Computational affinity maturation of a minibinder against an Hpt domain-containing protein

Target, an Hpt domain-containing protein from an unclassified Synechococcaceae: MNGFLESDLFSALPPIPPPSLINWERLRHIAGVDPDFPRVLVQAFVDNGLEQLALLHQALQDQDLSQLAVLAHGLRGSGGNVGSEAFEGLAQRLEGLVHPLVHPLVHPERTEPAPIALEGIPAIQEALIAQAGSLVDEMEAMLHSIEQELRSTDD
Starting binder, a 67-residue minibinder and the first template: LRALLGARKRLRSFVDVILDGDDDDDDDEFFVALRKIKKEFSGLSKEELREIIKEFMRELARLRARR

The predicted pose of the binder on its target:
């Protein structure tokens, strides 16, 4: 068995960092000499994001497709603003997922000769709403992971 | 408390500049606005500054949603 002690994690000088949820170097660059400002910004981002995700959960329950699209668009902007490519990516996937739910008549030529499509359209919409819910849960978990990172580095 | 009430009005002007930029450099304008907020409210505690920034982000998200 090649144990971790024999591989000696200390001898692997450049630890390969996990994919960063927050681009801390970019935020520190903007913060200048104030080492606390990046943490203040990221906490504000987490707090606002959780509020918006709660609105998204409500929109999912109400099947309010227009609100889903609007909130997803705003969350994508928020992620981009703080340099969270991972969060922005999830929001972008959510936005792309709900787009067909808002515009179900993208193919007007196929309005009615699809009797299976009529049964399939409600089932497809339910599946897409469930997938949107999973993405929202994933985004919420990511915000909690970011908050956990803040707390573990908070002396 | 009065600082937060006056801050909302000033925060809206920062948001309007970002949204009026209307180009792909919204992130740069966002960080310019954050530097101005940090400077403008430098006398506040960390908790108060966090609330100001949270309000800024909430207002920005709200106005983006209207676009």
């Amino acid at each position: 068995m090649n144990g971790f002690l024999e591989s000696d994690l200390f001898s692997a000088l450049p630890p390969i960092p996990p994919p960063s949820l927050i681009n801390w170097e970019r935020l520190r660059h903007i913060a200048g000499v104030d080492p606390d400002f990046p943490r203040v910004l990221v906490q504000a981002f987490v707090d606002n994001g959780l509020e918006q995700l709660a609105l998204l959960h409500q929109a999912l329950q109400d099947q309010d497709l227009s609100q889903l699209a609007v909130l997803a668009h705003g969350l994508r902007g928020s992620g981009g603003n703080v340099g969270s490519e991972a969060f922005e990516g999830l929001a972008q996937r959510l936005e792309g997922l709900v787009h067909p739910l808002v515009h179900p008549l993208v193919h007007p030529e196929r309005t009615e000769p699809a009797p299976i499509a009529l049964e399939g359209i409600p089932a497809i919409q339910e599946a897409l709403i469930a997938q949107a819910g999973s993405l929202v849960d994933e985004m919420e978990a990511m915000l909690h992971s970011i908050e956990q990172e803040l707390r573990s580095t908070d002396d | 408390l009065r600082a937060l009430l006056g801050a909302r009005k000033r925060l809206r002007s920062f948001v309007d500049v970002i949204l009026d930029g209307d180009d792909d450099d919204d992130d740069d304008e966002f960080f310019v606005a954050l530097r101005k907020i940090k400077k403008e409210f430098s006398g506040l505690s960390k908790e108060e500054l966090r609330e100001i920034i949270k309000e800024f982000m909430r207002e920005l998200a709200r106005l983006r949603a209207r676009r």

Every structure and every binding effect described here was computed by structure prediction; none was measured.

Mutant 1. The first mutant carried two mutations in binder helix 3, L49F and K54L. It outperformed the template in silico, and both mutations were carried forward. In the template, L49 lay against the target's F37 and V40, while K54 rested on D47 and N48. F49 kept both of its partners, and L54 kept its own while adding A44. Nearby, the binder's F30 and I53 also gained contact with the target's L41. A likely reason is greater nonpolar contact, since phenylalanine is larger than leucine and leucine lacks lysine's charge. The two mutations were made together, so their shares cannot be separated.

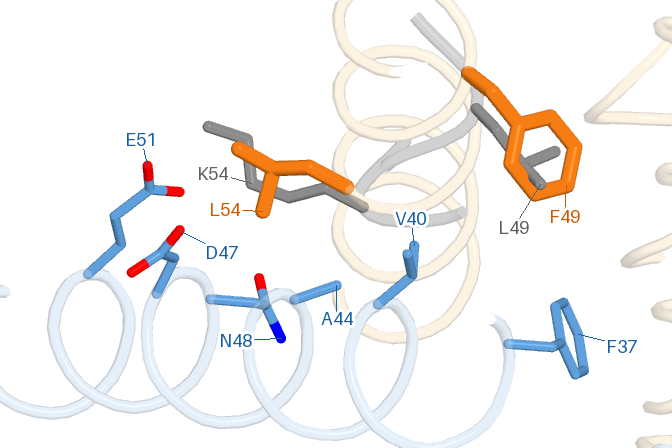
The binder mutations L49F and K54L, with old side chains in gray, new ones in orange and target residues including F37, V40, A44, D47 and N48 in blue. Dashes in these pictures mark polar contacts in a single prediction; the text counts only contacts that most of the models share.

Mutant 2. The next mutation was M57F, also in helix 3. The predicted effect was positive, and F57 joined the template. M57 had touched the target's A44, F45 and N48. F57 held all three and reached L41, S78 and V82 as well. The binder's D27 lost its hydrogen bond to the target's N81, a loss that did not outweigh the gain. Because this mutation was made alone, the improvement belongs to it, probably through the broader nonpolar contact of an aromatic ring.

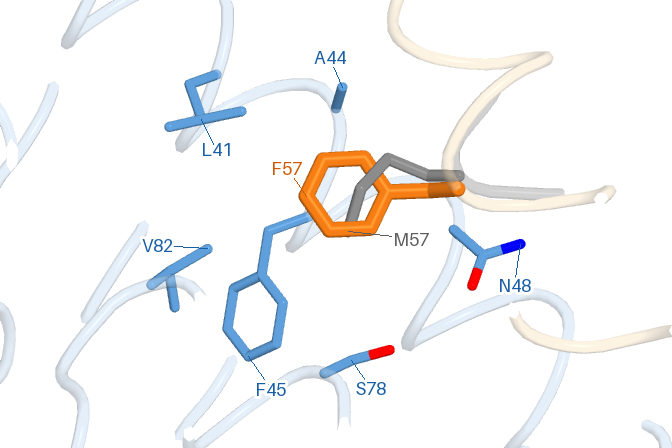
The binder mutation M57F beside target residues L41, A44, F45, N48, S78 and V82.

Mutant 3. L34F enlarged a side chain in binder helix 2. This mutant was predicted to bind worse than the template, which stayed as it was. L34 had contacted the target's I30, F37 and L41; F34 kept F37 and L41 but lost I30. The side chain of the binder's R35 gained a hydrogen bond to the backbone of I30, without rescuing the prediction. The larger ring was perhaps too bulky to keep all the contacts leucine had made.

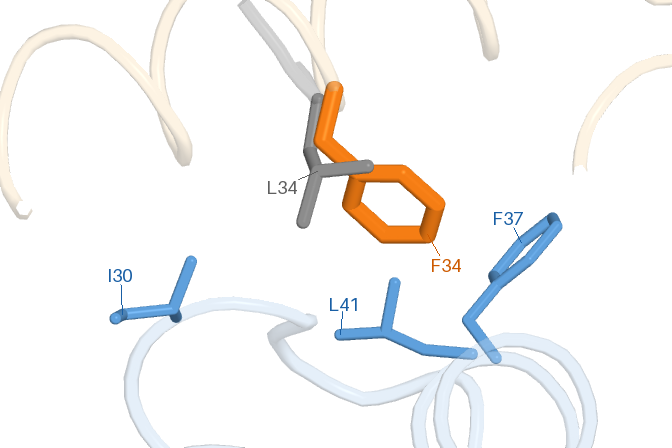
The binder mutation L34F near target residues I30, F37 and L41.

Mutant 4. L34W placed a still larger aromatic at the same position. The mutation was computed to be strongly unfavorable, and L34 was retained. Of leucine's three partners, W34 touched only F37, losing I30 and L41. The binder's L54 also lost its contact with the target's A44. Size is again the plausible explanation: this site seems to have little room for a large ring.

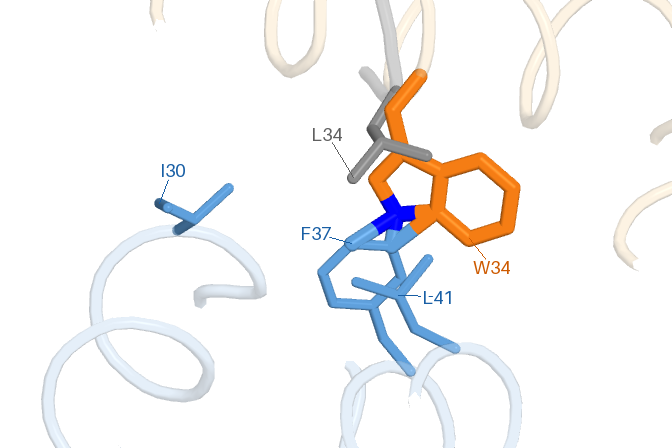
The binder mutation L34W near target residues I30, F37 and L41.

Mutant 5. I53Y and A65H were introduced together in helix 3. The pair underperformed the template in silico and was not kept. I53 had touched the target's V40, L41 and A44, whereas Y53 touched F37 and V40. A65 had made only marginal contact with V70, which H65 strengthened. Around them, F49 lost both F37 and V40, and L54 lost A44. Tyrosine, larger and more polar than isoleucine, may have displaced its nonpolar neighbors, but the pair does not show which mutation was responsible.

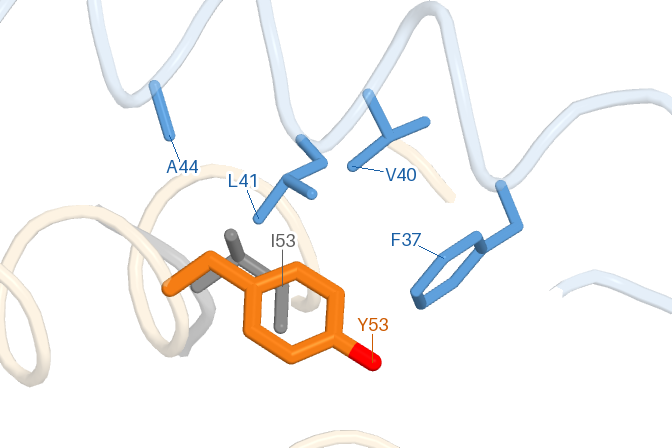
The binder mutation I53Y among target residues F37, V40, L41 and A44.

Mutant 6. F30M and L34V both altered helix 2. Together they were predicted to bind worse, so the template did not change. F30 had contacted the target's L41 and N81, and M30 kept only N81. V34 kept F37 and L41 but lost I30. The binder's I53 and L54 lost nonpolar contacts too, while D28 gained a salt bridge with the target's R26. Reduced nonpolar contact is a reasonable explanation for the pair, though neither mutation can be blamed alone.

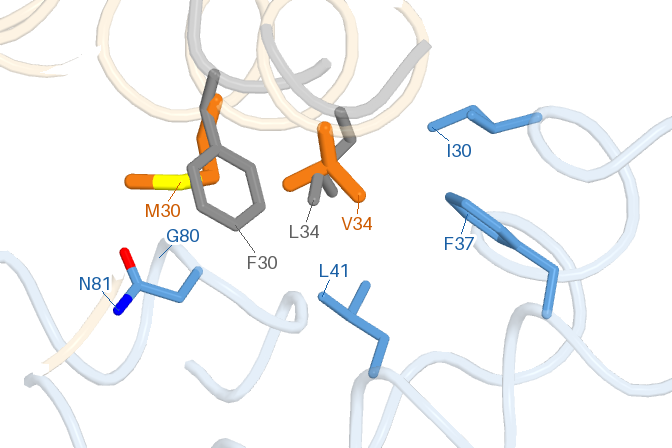
The binder mutations F30M and L34V, with target residues I30, F37, L41, G80 and N81.

Mutant 7. R58Q and R64K changed two arginines in helix 3. The predicted effect was strongly negative, and both arginines stayed. In the template, R58 formed a salt bridge with the target's E51, while R64 lay against G74 and G77 and hydrogen-bonded to N81. The mutant's placement on the target was too uncertain for its new contacts to be read. Glutamine has no charge with which to replace the R58 salt bridge, which may have contributed; lysine at 64 at least preserved the positive charge. The separate effects remain unknown.

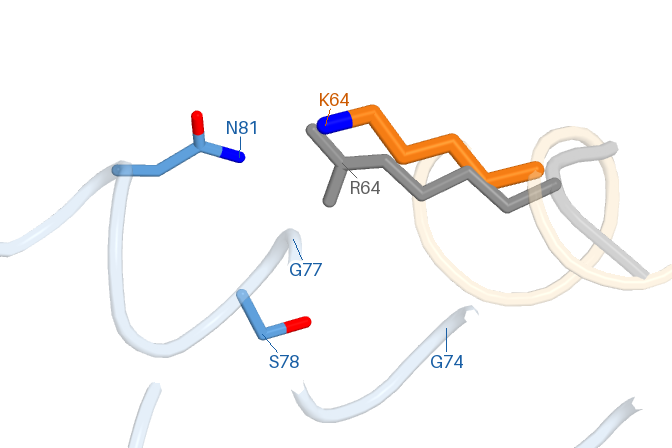
The binder mutation R64K near target residues G74, G77, S78 and N81.

Mutant 8. F31E in helix 2 was combined with R64L in helix 3. The computed effect was close to neutral, and the template was left alone. F31 had touched the target's R26, L27 and I30, but E31 touched only I30. L64 kept G77 while losing G74 and the hydrogen bond to N81. Elsewhere, D28 gained a salt bridge with R26, and F30 gained contact with I30 and V82. These gains may have offset the losses, although the contacts cannot establish that balance.

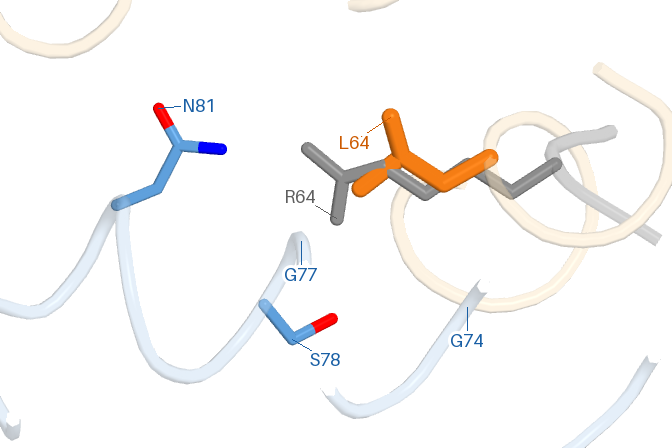
The binder mutation R64L near target residues G74, G77, S78 and N81.

Mutant 9. F14I in helix 1 was paired with A61N in helix 3. The pair was predicted to bind better than the template, and both mutations were carried forward. Residue 14 had no lasting contact with the target before or after. A61 had touched the target's Q52; N61 kept that contact and added a hydrogen bond to N48. Asparagine's polar side chain offers a plausible reason for the gain, since alanine's cannot form such a bond. Still, F14I was never tested separately, so the credit remains shared.

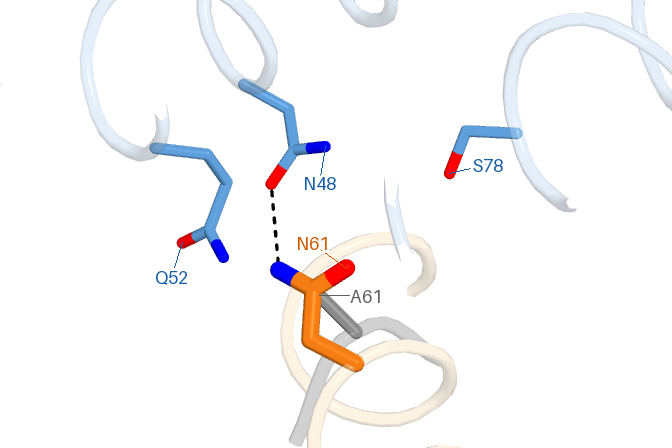
The binder mutation A61N near target residues N48, Q52 and S78.

Mutant 10. L19Y changed another helix 1 residue. It was computed to make no clear difference, and L19 remained in the template. Neither leucine nor tyrosine made steady contact with the target. Two contacts disappeared elsewhere, between the binder's F31 and the target's L27 and between F57 and V82, without a clear predicted cost. Position 19 appears to lie outside the working interface, which would fit the neutral result.

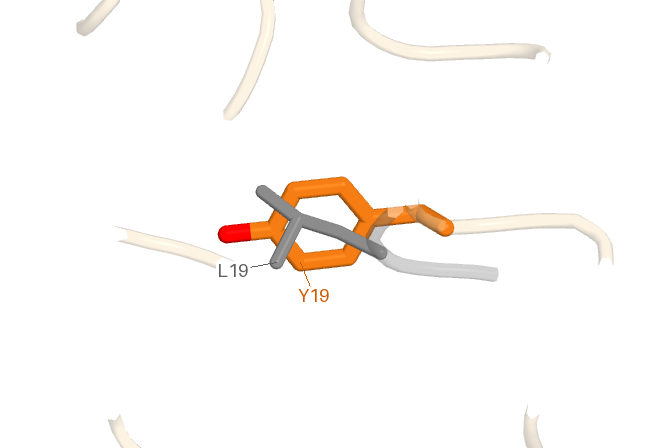
The binder mutation L19Y, with no target residue close enough to be drawn.

Mutant 11. I53V trimmed a helix 3 side chain slightly. The mutant performed on a par with the template in silico, and isoleucine was retained. Both I53 and V53 touched the target's L41 and A44. Valine is smaller but just as nonpolar, so the preserved contacts offer a simple explanation for the unchanged prediction.

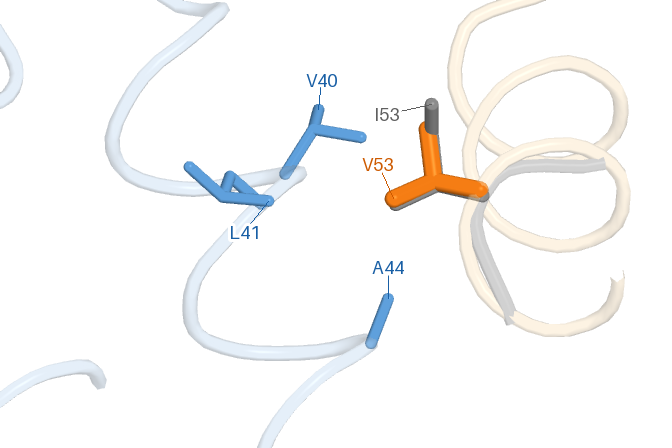
The binder mutation I53V beside target residues V40, L41 and A44.

Mutant 12. R50E reversed a charge in helix 3. Its predicted effect was neither clearly positive nor clearly negative, and R50 was kept. The arginine had touched the target's V40, Q43 and A44, while E50 touched only V40. R50 had no salt bridge to lose, which may be why reversing its charge mattered little.

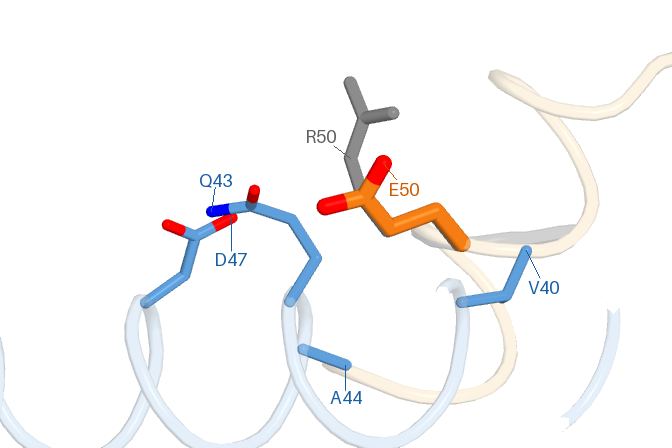
The binder mutation R50E near target residues V40, Q43, A44 and D47.

Mutant 13. F49Y and F57G altered two aromatic positions in helix 3. The pair was predicted to bind far worse, so both phenylalanines stayed. F49 had contacted the target's F37 and V40, and F57 had contacted L41, A44, F45, N48, S78 and V82. The mutant gave no reliable placement from which to read replacement contacts. Glycine has no side chain to replace the ring's broad contact, a likely contributor, but the effect of F49Y was not isolated.

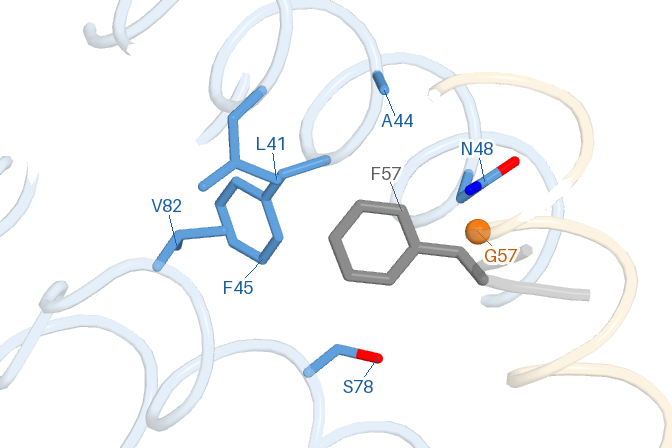
The binder mutation F57G at target residues L41, A44, F45, N48, S78 and V82.

Mutant 14. R66A removed a charged side chain near the end of helix 3. The computed outcome was essentially unchanged, and the template kept R66. Neither arginine nor alanine held steady contact with the target. That absence probably explains why losing the charge had no clear effect.

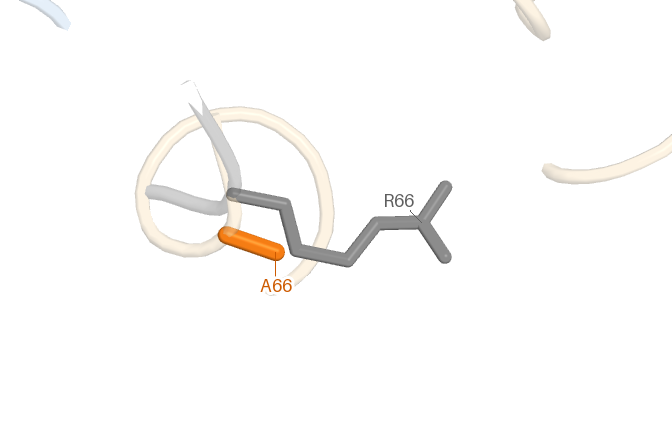
The binder mutation R66A, with no target residue close enough to be drawn.

Mutant 15. L34A and I53V shortened side chains in helices 2 and 3. Together they neither outperformed nor underperformed the template clearly in silico, and neither was adopted. L34 had touched the target's F37 and L41; A34 kept only F37. V53 retained L41 and A44 and added V40, while the binder's R50 lost Q43. The added V40 contact may have partly compensated for the smaller side chain at 34, but the pair cannot settle this.

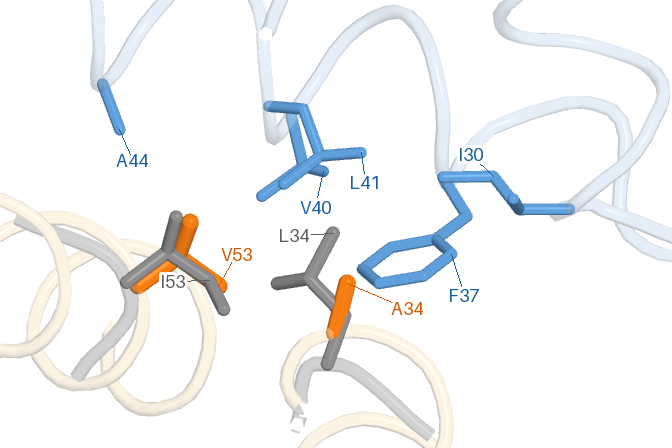
The binder mutations L34A and I53V, with target residues I30, F37, V40, L41 and A44.

Mutant 16. K46R in helix 3 was combined with R67H in the terminal loop. The predicted effect was roughly neutral, and the template remained unchanged. K46 had touched the target's D36 and V40 and formed a salt bridge with D36. R46 showed neither contact and sat near the like-charged R39 of the target. R67 had only marginally touched H73, and H67 had no steady contact. The binder's F57 also lost V82. The contacts alone do not explain why these losses carried no clear predicted penalty.

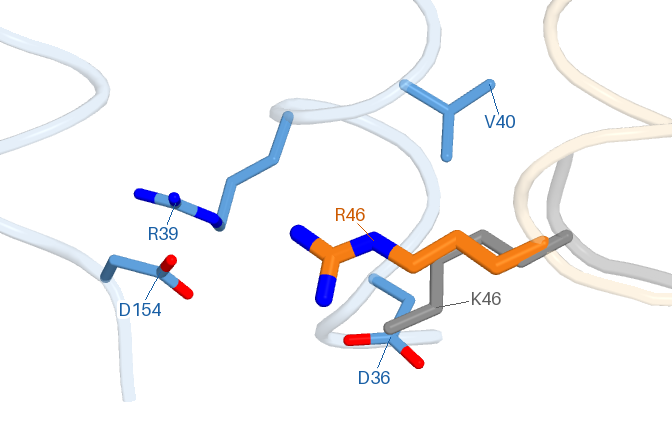
The binder mutation K46R near target residues D36, R39, V40 and D154.

The best design overall was the template established by mutant 9, carrying F14I, L49F, K54L, M57F and A61N. It was predicted to bind far better than the starting binder.

Final binder: LRALLGARKRLRSIVDVILDGDDDDDDDEFFVALRKIKKEFSGLSKEEFREIILEFFRELNRLRARR

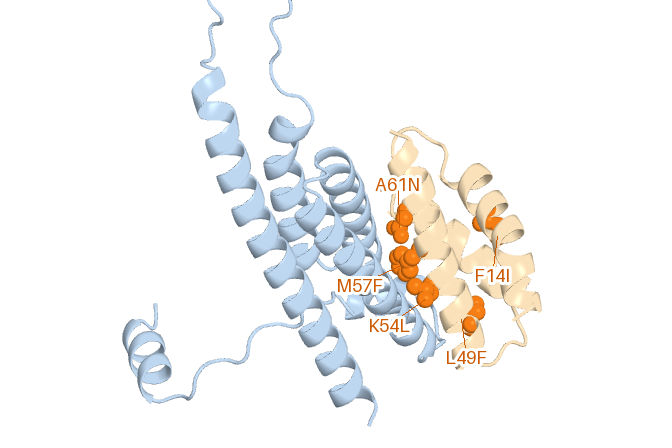
The whole final complex, with the target in pale blue, the binder in pale orange and the side chains changed from the start as orange spheres.

What the predictions favor for this target is a nonpolar strip on binder helices 2 and 3, bordered by polar and charged contacts. Position 57 has the clearest support: phenylalanine, tested alone, improved on methionine while meeting L41, A44, F45, N48, S78 and V82. Phenylalanine at 49 and leucine at 54 are favored as a pair, not as separately proven gains.

Position 34 calls for a modest nonpolar side chain. Phenylalanine and tryptophan there were predicted to be harmful, with tryptophan the worse. Alanine was tolerated alongside I53V, whereas valine appeared in a losing pair with F30M. At 53, isoleucine and valine performed alike; tyrosine is a doubtful choice, although it was tested only with A65H.

Along the edge, asparagine at 61 is a promising partner for N48 and Q52, with its credit shared with F14I. R58 opposite E51 is worth keeping, since the pair that removed its charge fared far worse, but that pair also changed R64. R64 itself looks less strict, because leucine was tolerated there together with F31E. K46 pairs with D36 in the model, yet its replacement by arginine alongside R67H brought no clear penalty. The modelled salt bridges from D27 to R26 and from K38 to D34 suit the target's charges, but neither binder residue was mutated.

Positions 19 and 66, which lack steady target contact, offered no clear predicted gain when changed, and R50 tolerated even a charge reversal. The main things to avoid are large aromatics at 34 and, more tentatively, loss of the aromatic side chain at 57.